# Nanobody mutations at a surface of dihydroorotate dehydrogenase

The target is a protein from Hyphomicrobiales annotated as dihydroorotate dehydrogenase. The site consists mostly of loops and helical segments, with charged side chains interspersed among nonpolar ones.

Target sequence: MPTRQGEKPKMELIYKIAPAALWRQAQDRGRFDGSAVDLKDGFIHFSTAAQVEETARLHFAGLPDLVLIAVNATKLGADLRFEASRGGALFPHLYAPLPLDSVASVKRIPRGADGGHDFSGLIDAPAS

Starting nanobody sequence: QVQLQESGGGLVQAGGSLRLSCAASGSSFIFNIMGWYRQAPGKLRELVAAIASAGDTYYADSVKGRFTISRDNAKNTVYLQMNSLKAEDTAVYYCNAKLYSGGTVYDYWGQGTQVTVSS

Computed backbone of the complex, before any changes:
């Protein structure tokens, strides 16, 4: 493990997929309280870079007008927990409203000709 | 001590309306999420609707378009307007409030109010 006790990793991005209209409302209000599913579950769901495309395929299939919100996990502190979820893998869960100053970028997620969500160029670090 | 008190339940004919209220006392907190759950006999408790402090909402598919959740942060109160009621909406409705603090979620529950929809 490269990090010491109490030391946070370097900037590491976690990702939230949300409707663009919901994100626009959050920006106008100065805080993001989560999407409908986050309110249902009681925490804000995030994905790692390796998880986010599957998240889109499983939970956002066919939905237009989505944004990809990249968040600097090191700014979230103890409110961020990695917990077992889909398939037993650890997913980032935020037990707080998202501070907007933790957001590194917001990009539209285009849809390809097949109706799928196209993540080309949206995720900073490619696998391998 | 935080107390949640529901009101507004009762007997109503199918197609009718009811408005539930839930007031929180014993706290000056604005809860991060308030919501309504329901439980019919022999069934698991299910989330019906939730609302964040800034007003964003969730609705179960079975109630979308018929139920509206709202909240008044100054009164620490959450409401559920239930329209076009159906027999399958018959249940005990429970108020829930969630507070985030230090990476922990504190859940508070009311005692429940009965809603009965007669055909």
């Amino acid at each position: 493990m490269p990090t010491r006790q109490g030391e946070k990793p370097k900037m590491e991005l976690i990702y939230k997929i949300a409707p663009a209209a919901l994100w626009r409302q959050a920006q106008d209000r100065g805080r993001f309280d989560g999407s409908a599913v986050d309110l249902k579950d009681g925490f804000i769901h995030f994905s790692t870079a390796a998880q986010v495309e599957e998240t889109a395929r499983l939970h956002f299939a066919g939905l237009p007008d989505l944004v990809l919100i990249a968040v600097n996990a090191t700014k979230l502190g103890a409110d961020l927990r990695f917990e077992a979820s889909r398939g037993g893998a650890l997913f980032p869960h935020l037990y707080a409203p998202l501070p907007l100053d933790s957001v590194a970028s917001v990009k539209r997620i285009p849809r390809g000709a097949d109706g799928g969500h196209d993540f080309s160029g949206l995720i900073d670090a490619p696998a391998s | 001590q935080v107390q949640l008190q529901e009101s507004g339940g009762g007997l109503v004919q199918a197609g009718g309306s009811l408005r539930l209220s839930c007031a929180a006392s014993g706290s000056s907190f604005i809860f991060n999420i308030m919501g309504w759950y329901r439980q019919a006999p022999g069934k698991l408790r299910e989330l019906v609707a939730a609302i964040a402090s800034a007003g964003d909402t969730y609705y179960a598919d079975s109630v979308k378009g018929r139920f509206t959740i709202s909240r008044d942060n100054a009164k620490n109160t959450v409401y559920l307007q239930m329209n076009s009621l159906k027999a399958e909406d018959t249940a005990v409705y429970y108020c829930n409030a969630k507070l985030y603090s230090g990476g922990t979620v504190y859940d508070y529950w009311g005692q429940g109010t009965q809603v009965t929809v007669s055909s």

All structures and outcomes described here are computational predictions, and none has been tested experimentally. Residues are numbered sequentially along each chain, without an antibody numbering scheme.

In the starting design, the binder's CDR2 loop faces target Arg29, Arg31, Asp33 and the helical segment from Ala36 to Lys40. CDR3 meets target Gly42, Asp79, Arg81 and the loop from Tyr95 to Pro97. This design is the first lead, and each new design is built on the current lead and compared with it. All mutations are in the binder.

## Ser53Asp and Asp56Phe

Combining Ser53Asp and Asp56Phe in CDR2 gives a large predicted loss. In the lead, Ser53 hydrogen-bonds to target Arg31 and Asp56 forms a salt bridge with target Arg29. Phenylalanine cannot keep that bridge, but the mutant has no reliable placement, so the cause is uncertain.

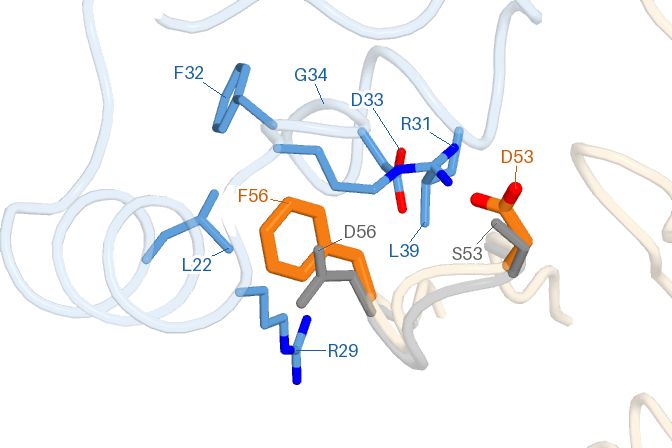
Asp56Phe and Ser53Asp are overlaid on the earlier pose near target Arg29, Arg31 and Asp33, with old side chains gray, new ones orange and target residues blue. The close-ups each come from a single predicted structure, whose polar contacts are dashed; the text follows the consensus of the predictions, so the two can differ.

## Asp56Val and Tyr100Trp

With Asp56Val in CDR2 and Tyr100Trp in CDR3, predicted binding is essentially unchanged. Val56 gives up the salt bridge, removes a negative charge near target Asp33 and rests against target Leu39. Trp100 retains the tyrosine's contacts and adds target Phe43. Gains and losses may cancel, and the starting design remains the lead.

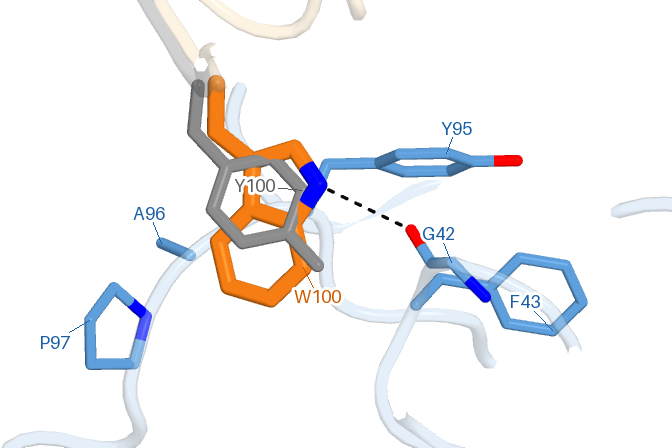
Tyr100Trp is shown with target Gly42, Phe43 and Tyr95 to Pro97.

## Ala52Gly and Asp56Val

When Ala52Gly accompanies Asp56Val, the modelled interaction gets stronger. Gly52 largely gives up the alanine's contacts with target Asp33 and Leu39, while Val56 settles against target Leu22, Asp33, Ser35 and Leu39. The backbones of binder Gly55 and Val56 also hydrogen-bond to Asp33. Because the valine reaches only Leu39 in the preceding design, removing the methyl group at position 52 may let CDR2 fit more closely. This design becomes the current lead.

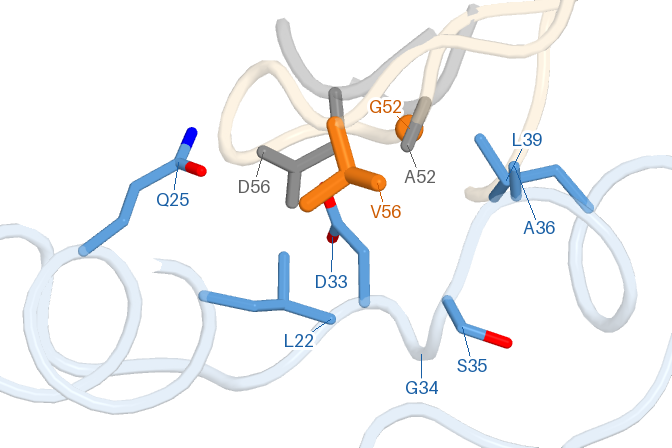
Asp56Val and Ala52Gly appear beside target Leu22, Asp33, Ser35 and Leu39.

## Val56Arg and Gly103His

The design carrying Val56Arg and Gly103His ranks far worse, and its position on the target is unresolved. Arginine puts a long, charged chain where valine meets two target leucines. Histidine adds bulk where the CDR3 backbone hydrogen-bonds to target Asp79. Either could be responsible.

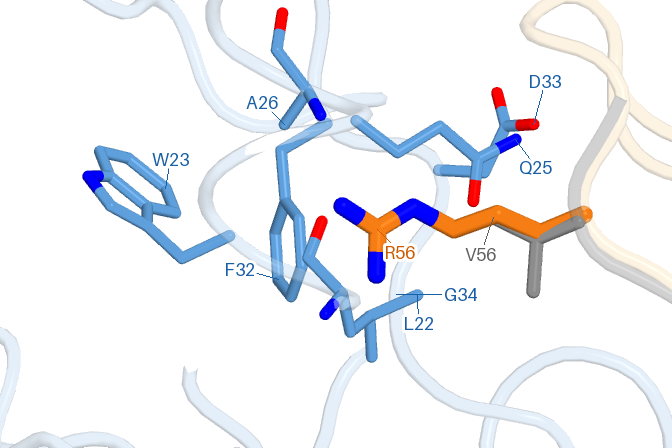
Val56Arg is superimposed on the earlier pose near target Leu22, Gln25 and Asp33.

## Ser53Asp and Val56Gln

Together, Ser53Asp and Val56Gln are computed to be strongly unfavorable. Asp53 gains a salt bridge with target Arg31 but lies near the like charge of target Asp33. Gln56 hydrogen-bonds to the Asp33 backbone yet loses the valine's contacts with target Leu22 and Ser35, and binder Gly55 loses its hydrogen bond. Repulsion and poorer packing plausibly outweigh the new polar contacts.

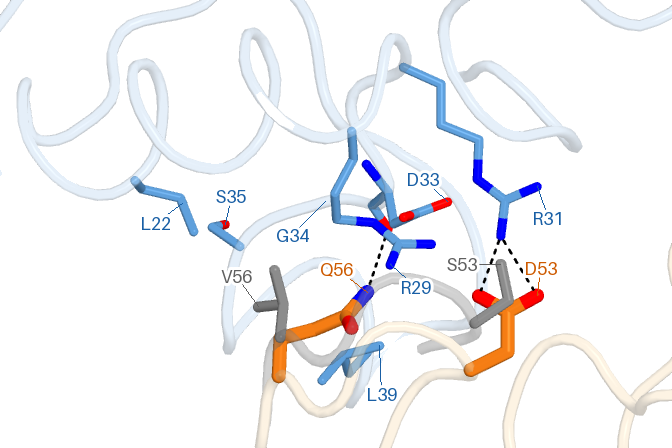
Val56Gln and Ser53Asp are drawn with target Arg31, Asp33 and Leu39.

## Ser53Val, Ala54Gly, Tyr58Trp and Gly102Val

Ser53Val, Ala54Gly and Tyr58Trp in CDR2, with Gly102Val in CDR3, leave predicted binding about the same. Trp58 covers target Ala36 and Lys40 as tyrosine does, and position 102 stays peripheral. CDR2 loses hydrogen bonds to target Arg29, Arg31 and Asp33, and the contacts do not explain why this costs so little. The lead is retained.

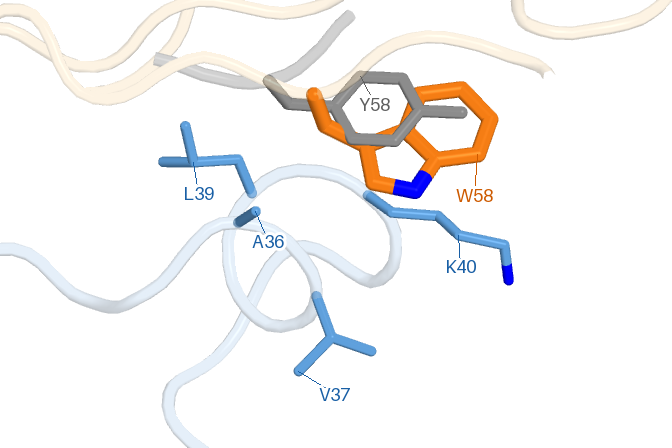
Tyr58Trp is shown with target Ala36, Val37, Leu39 and Lys40.

## Ala54Phe and Tyr100Trp

Pairing Ala54Phe with Tyr100Trp yields a predicted gain. Phe54 lies against target Arg29, Arg31 and Asp33, although CDR2 loses backbone hydrogen bonds and its contact with target Leu22. Trp100 keeps the hydrogen bond to the target Gly42 backbone and extends to target Phe43 and Ile44, while binder Ile33 also reaches Gly42.

Aromatic rings pack well against arginine, and the larger indole covers more surface than tyrosine, so both mutations may contribute. Neither is tested alone, and both pass into the new lead.

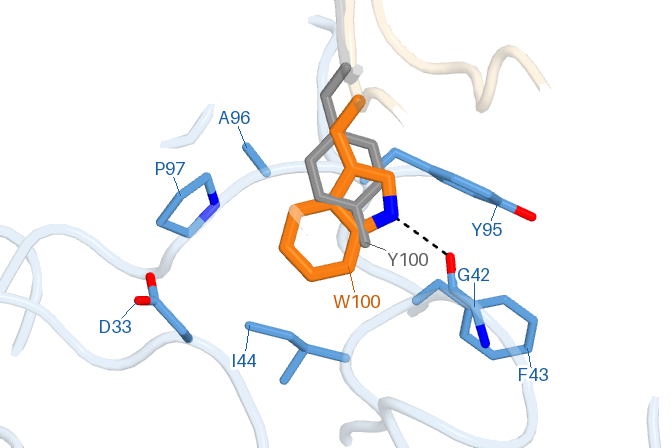
Tyr100Trp appears among target Gly42 to Ile44 and Tyr95 to Pro97.

## Ile33Phe, Ile51Arg, Gly102Asn and Gly103Ser

Ile33Phe, Ile51Arg, Gly102Asn and Gly103Ser, spread over all three CDRs, sharply reduce predicted binding. In the lead, Ile33 contacts target Leu39 and Gly42, and the Gly103 backbone bonds to target Asp79 and Arg81. The other two positions are marginal to the interface. Crowding is possible, but no dependable complex emerges to show it.

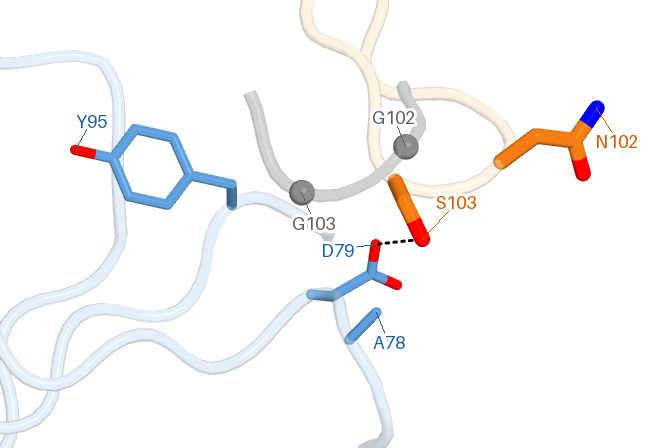
Gly103Ser and Gly102Asn are drawn near target Ala78, Asp79 and Tyr95.

## Gly52Tyr and Val105Thr

With Gly52Tyr in CDR2 and Val105Thr in CDR3, the modelled interaction gets much weaker. The bound arrangement is uncertain, but tyrosine may not fit where glycine skirts target Leu39. Threonine also introduces a hydroxyl where valine lies against target Tyr95.

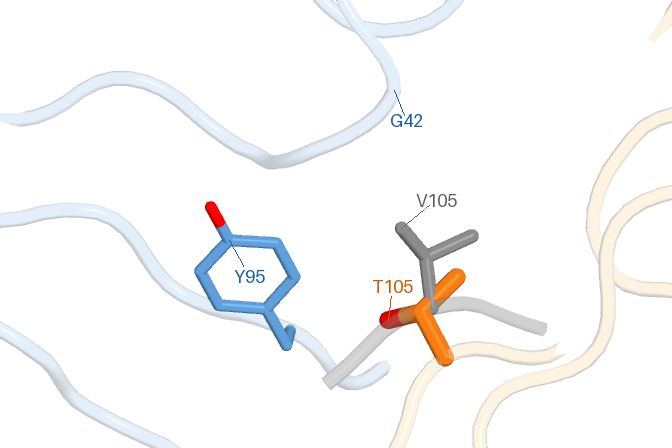
Val105Thr is overlaid on the earlier pose with target Gly42 and Tyr95.

## Val56His and Thr104Val

A design with Val56His and Thr104Val ranks far worse. His56 keeps the contacts with target Ser35 and Leu39, reaches Leu22 and hydrogen-bonds to the Ala36 backbone. Binder position 104 only grazes the target before and after. These contacts do not account for the result.

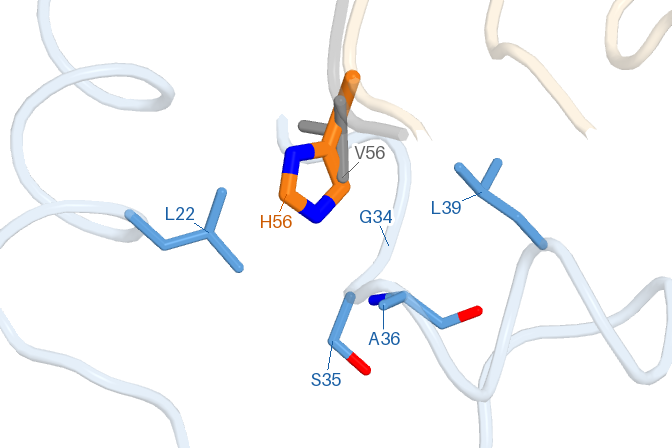
Val56His is shown beside target Leu22, Ser35, Ala36 and Leu39.

## Trp100Thr and Gly103Lys

The CDR3 mutations Trp100Thr and Gly103Lys produce a large predicted loss, and the binder cannot be placed with confidence. Threonine is probably too small to span the target's Gly42 and Tyr95 loops. Lysine could in principle pair with target Asp79, but may disturb the backbone bonds that glycine makes to Asp79 and Arg81.

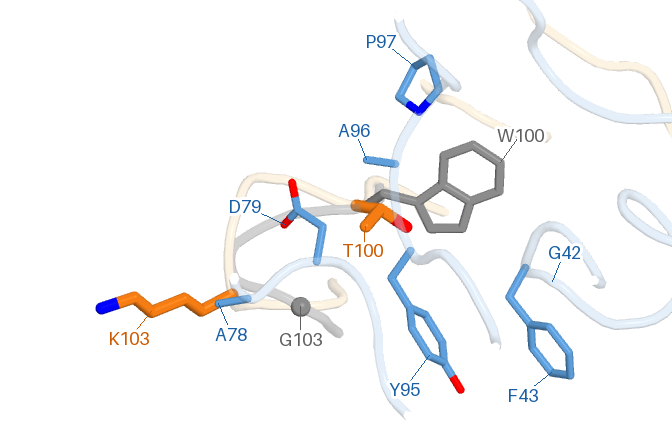
Trp100Thr and Gly103Lys are superimposed on the earlier pose near target Gly42, Asp79 and Tyr95.

## Ile51Lys and Phe54Tyr

Ile51Lys and Phe54Tyr in CDR2 are computed to be unfavorable. Tyr54 stays against target Arg29 and Asp33 but loses Arg31, while Lys51, like isoleucine, makes little contact with target Leu39. The cost may come from a shifted ring or from the lysine's effect within the nanobody.

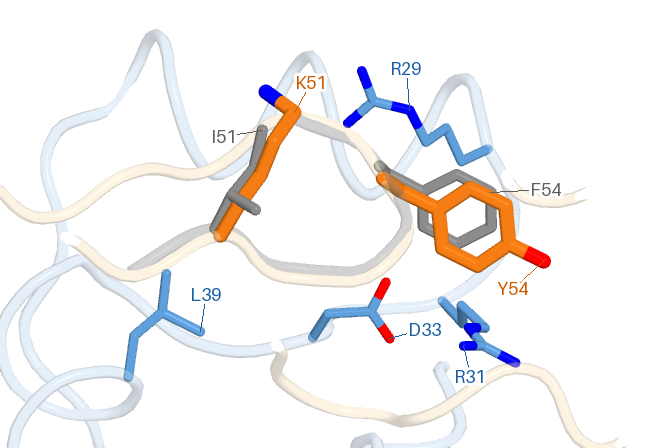
Phe54Tyr and Ile51Lys appear with target Arg29, Arg31, Asp33 and Leu39.

## Val56Thr and Trp100Val

After Val56Thr and Trp100Val, predicted binding is greatly reduced, with no well-defined complex. Threonine adds polarity beside target Leu39. Valine at position 100 has neither the reach of the indole nor a side-chain donor for the target Gly42 backbone, so both loops may lose their fit.

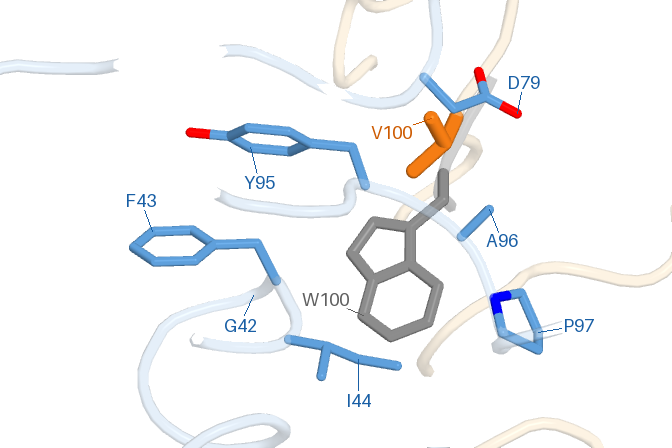
Trp100Val is drawn with target Gly42 to Ile44 and Tyr95 to Pro97.

## Ser53Asn and Val105Trp

Ser53Asn with Val105Trp makes the modelled interaction weaker. Asn53 lacks the serine's hydrogen bonds to target Arg31 and Asp33, and Trp105 contacts target Pro97 in place of Tyr95. Binder Trp100 loses its hydrogen bond to target Gly42, and binder Ile33 and Phe54 lose packing, which suggests that the larger side chains shift the nanobody.

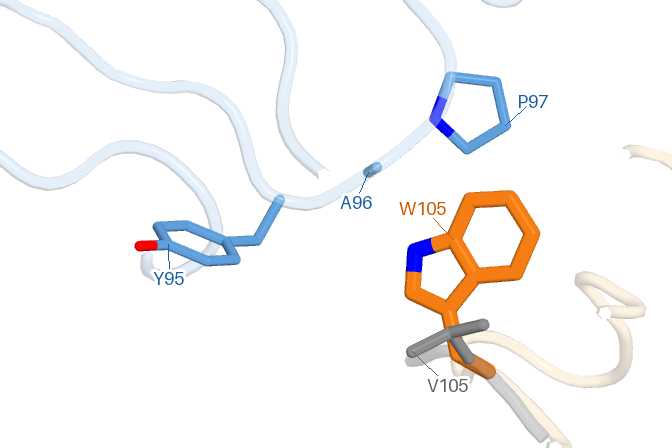
Val105Trp is shown near target Tyr95 to Pro97, with the old binder overlaid on the new pose.

## Ser53Val, Gly55Ser, Thr104Arg and Val105Ala

With Ser53Val and Gly55Ser in CDR2, plus Thr104Arg and Val105Ala in CDR3, predicted binding is improved. Val53 gives up the hydrogen bonds to target Arg31 and Asp33, and Ser55 just brushes target Gln25 and Arg29. Arg104 remains at the fringe of target Tyr95, while Ala105 preserves the packing against it. The contacts offer no clear reason for the gain. All four mutations enter the current lead.

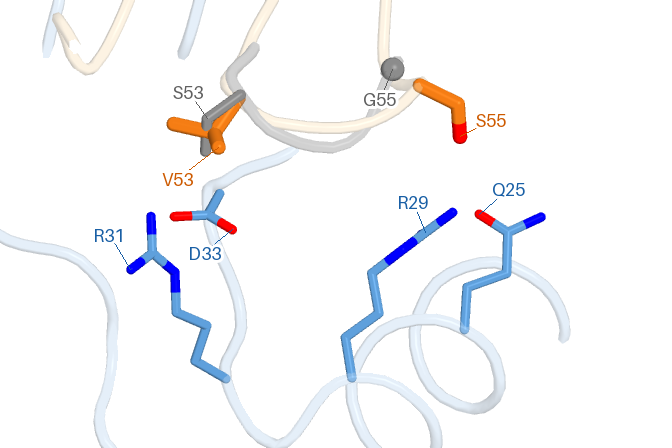
Ser53Val and Gly55Ser appear beside target Gln25, Arg29, Arg31 and Asp33.

## Val56Tyr, Thr57Leu, Trp100Val and Gly103Lys

The combination of Val56Tyr, Thr57Leu, Trp100Val and Gly103Lys ranks far worse and has no settled orientation on the target. Thr57 scarcely contacts the target in the lead, but the other mutations replace the residues meeting target Leu39, Gly42 and Asp79. Several contacts may therefore fail together.

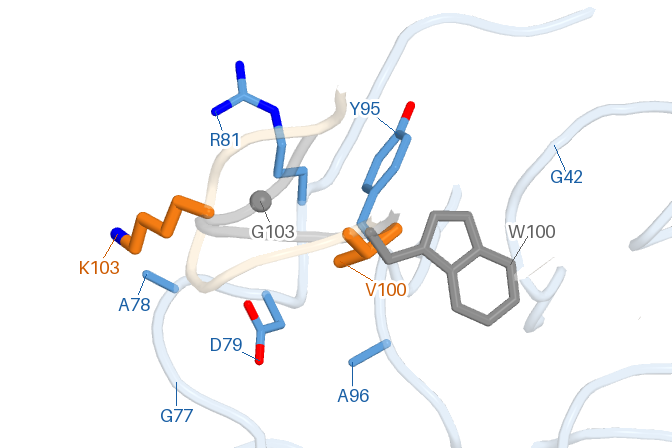
Trp100Val and Gly103Lys are overlaid on the earlier pose near target Gly42, Asp79, Arg81 and Tyr95.

## Val56Gln and Trp100Val

Val56Gln and Trp100Val bring a large predicted loss. No trustworthy structure results, but a flexible amide seems a poor substitute for valine against target Ser35 and Leu39. Valine at position 100 probably leaves bare much of the surface that tryptophan covers. The lead is unchanged.

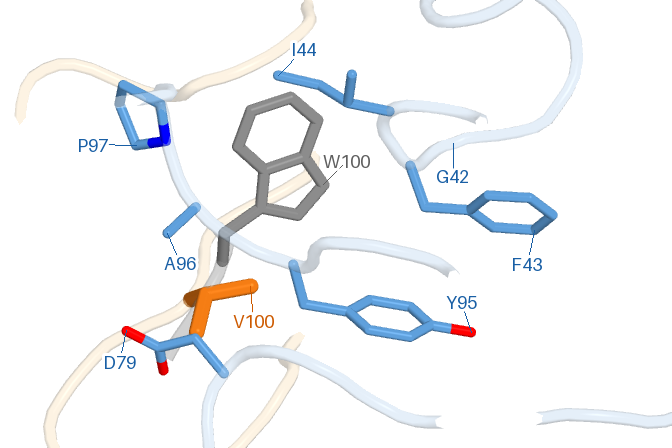
Trp100Val is superimposed on the earlier pose among target Gly42 to Ile44 and Tyr95 to Pro97.

## The final design

The best design overall carries Ala52Gly, Ser53Val, Ala54Phe, Gly55Ser, Asp56Val, Tyr100Trp, Thr104Arg and Val105Ala. It ranks far better than the starting nanobody, and its interface is predicted with confidence.

Final sequence: QVQLQESGGGLVQAGGSLRLSCAASGSSFIFNIMGWYRQAPGKLRELVAAIGVFSVTYYADSVKGRFTISRDNAKNTVYLQMNSLKAEDTAVYYCNAKLWSGGRAYDYWGQGTQVTVSS

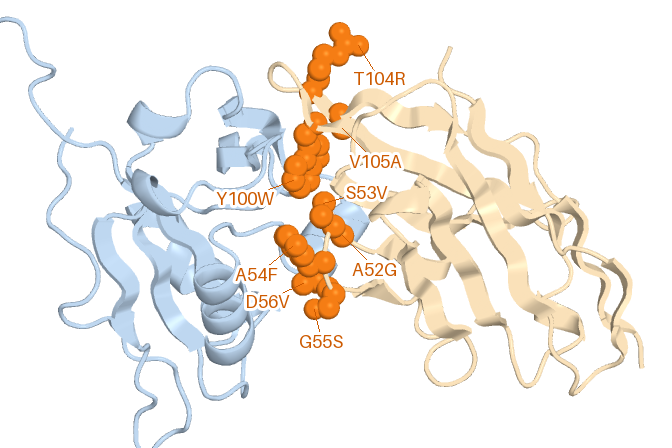
The whole final complex is shown with the target pale blue, the binder pale orange and side chains that differ from the start as orange spheres.

## What the predictions favor

Because every design changes several residues, preferences at single positions are inferences. In CDR3, the predictions favor a large aromatic hydrogen-bond donor at position 100, where tryptophan bonds to the target Gly42 backbone and covers Phe43, Ile44 and Tyr95 to Pro97. They also favor glycine at 103, beside target Asp79, and a small nonpolar residue at 105, against target Tyr95.

In CDR2, they favor close packing over charge pairing: glycine at 52, phenylalanine at 54 across target Arg29 and Arg31, and valine at 56 against target Ser35 and Leu39. An aromatic residue at 58 covers target Ala36 and Lys40. Binder Ile33 and Ala50 add contact with target Leu39, and framework Leu47 with Lys40.

The predictions disfavor designs that put a small residue at 100, any side chain at 103, a bulky ring at 52 or 105, aspartate at 53 or a positive charge at 51, as well as those that replace Val56 with something larger or more polar. An added salt bridge or hydrogen bond is not, by itself, a dependable sign of better predicted binding at this site.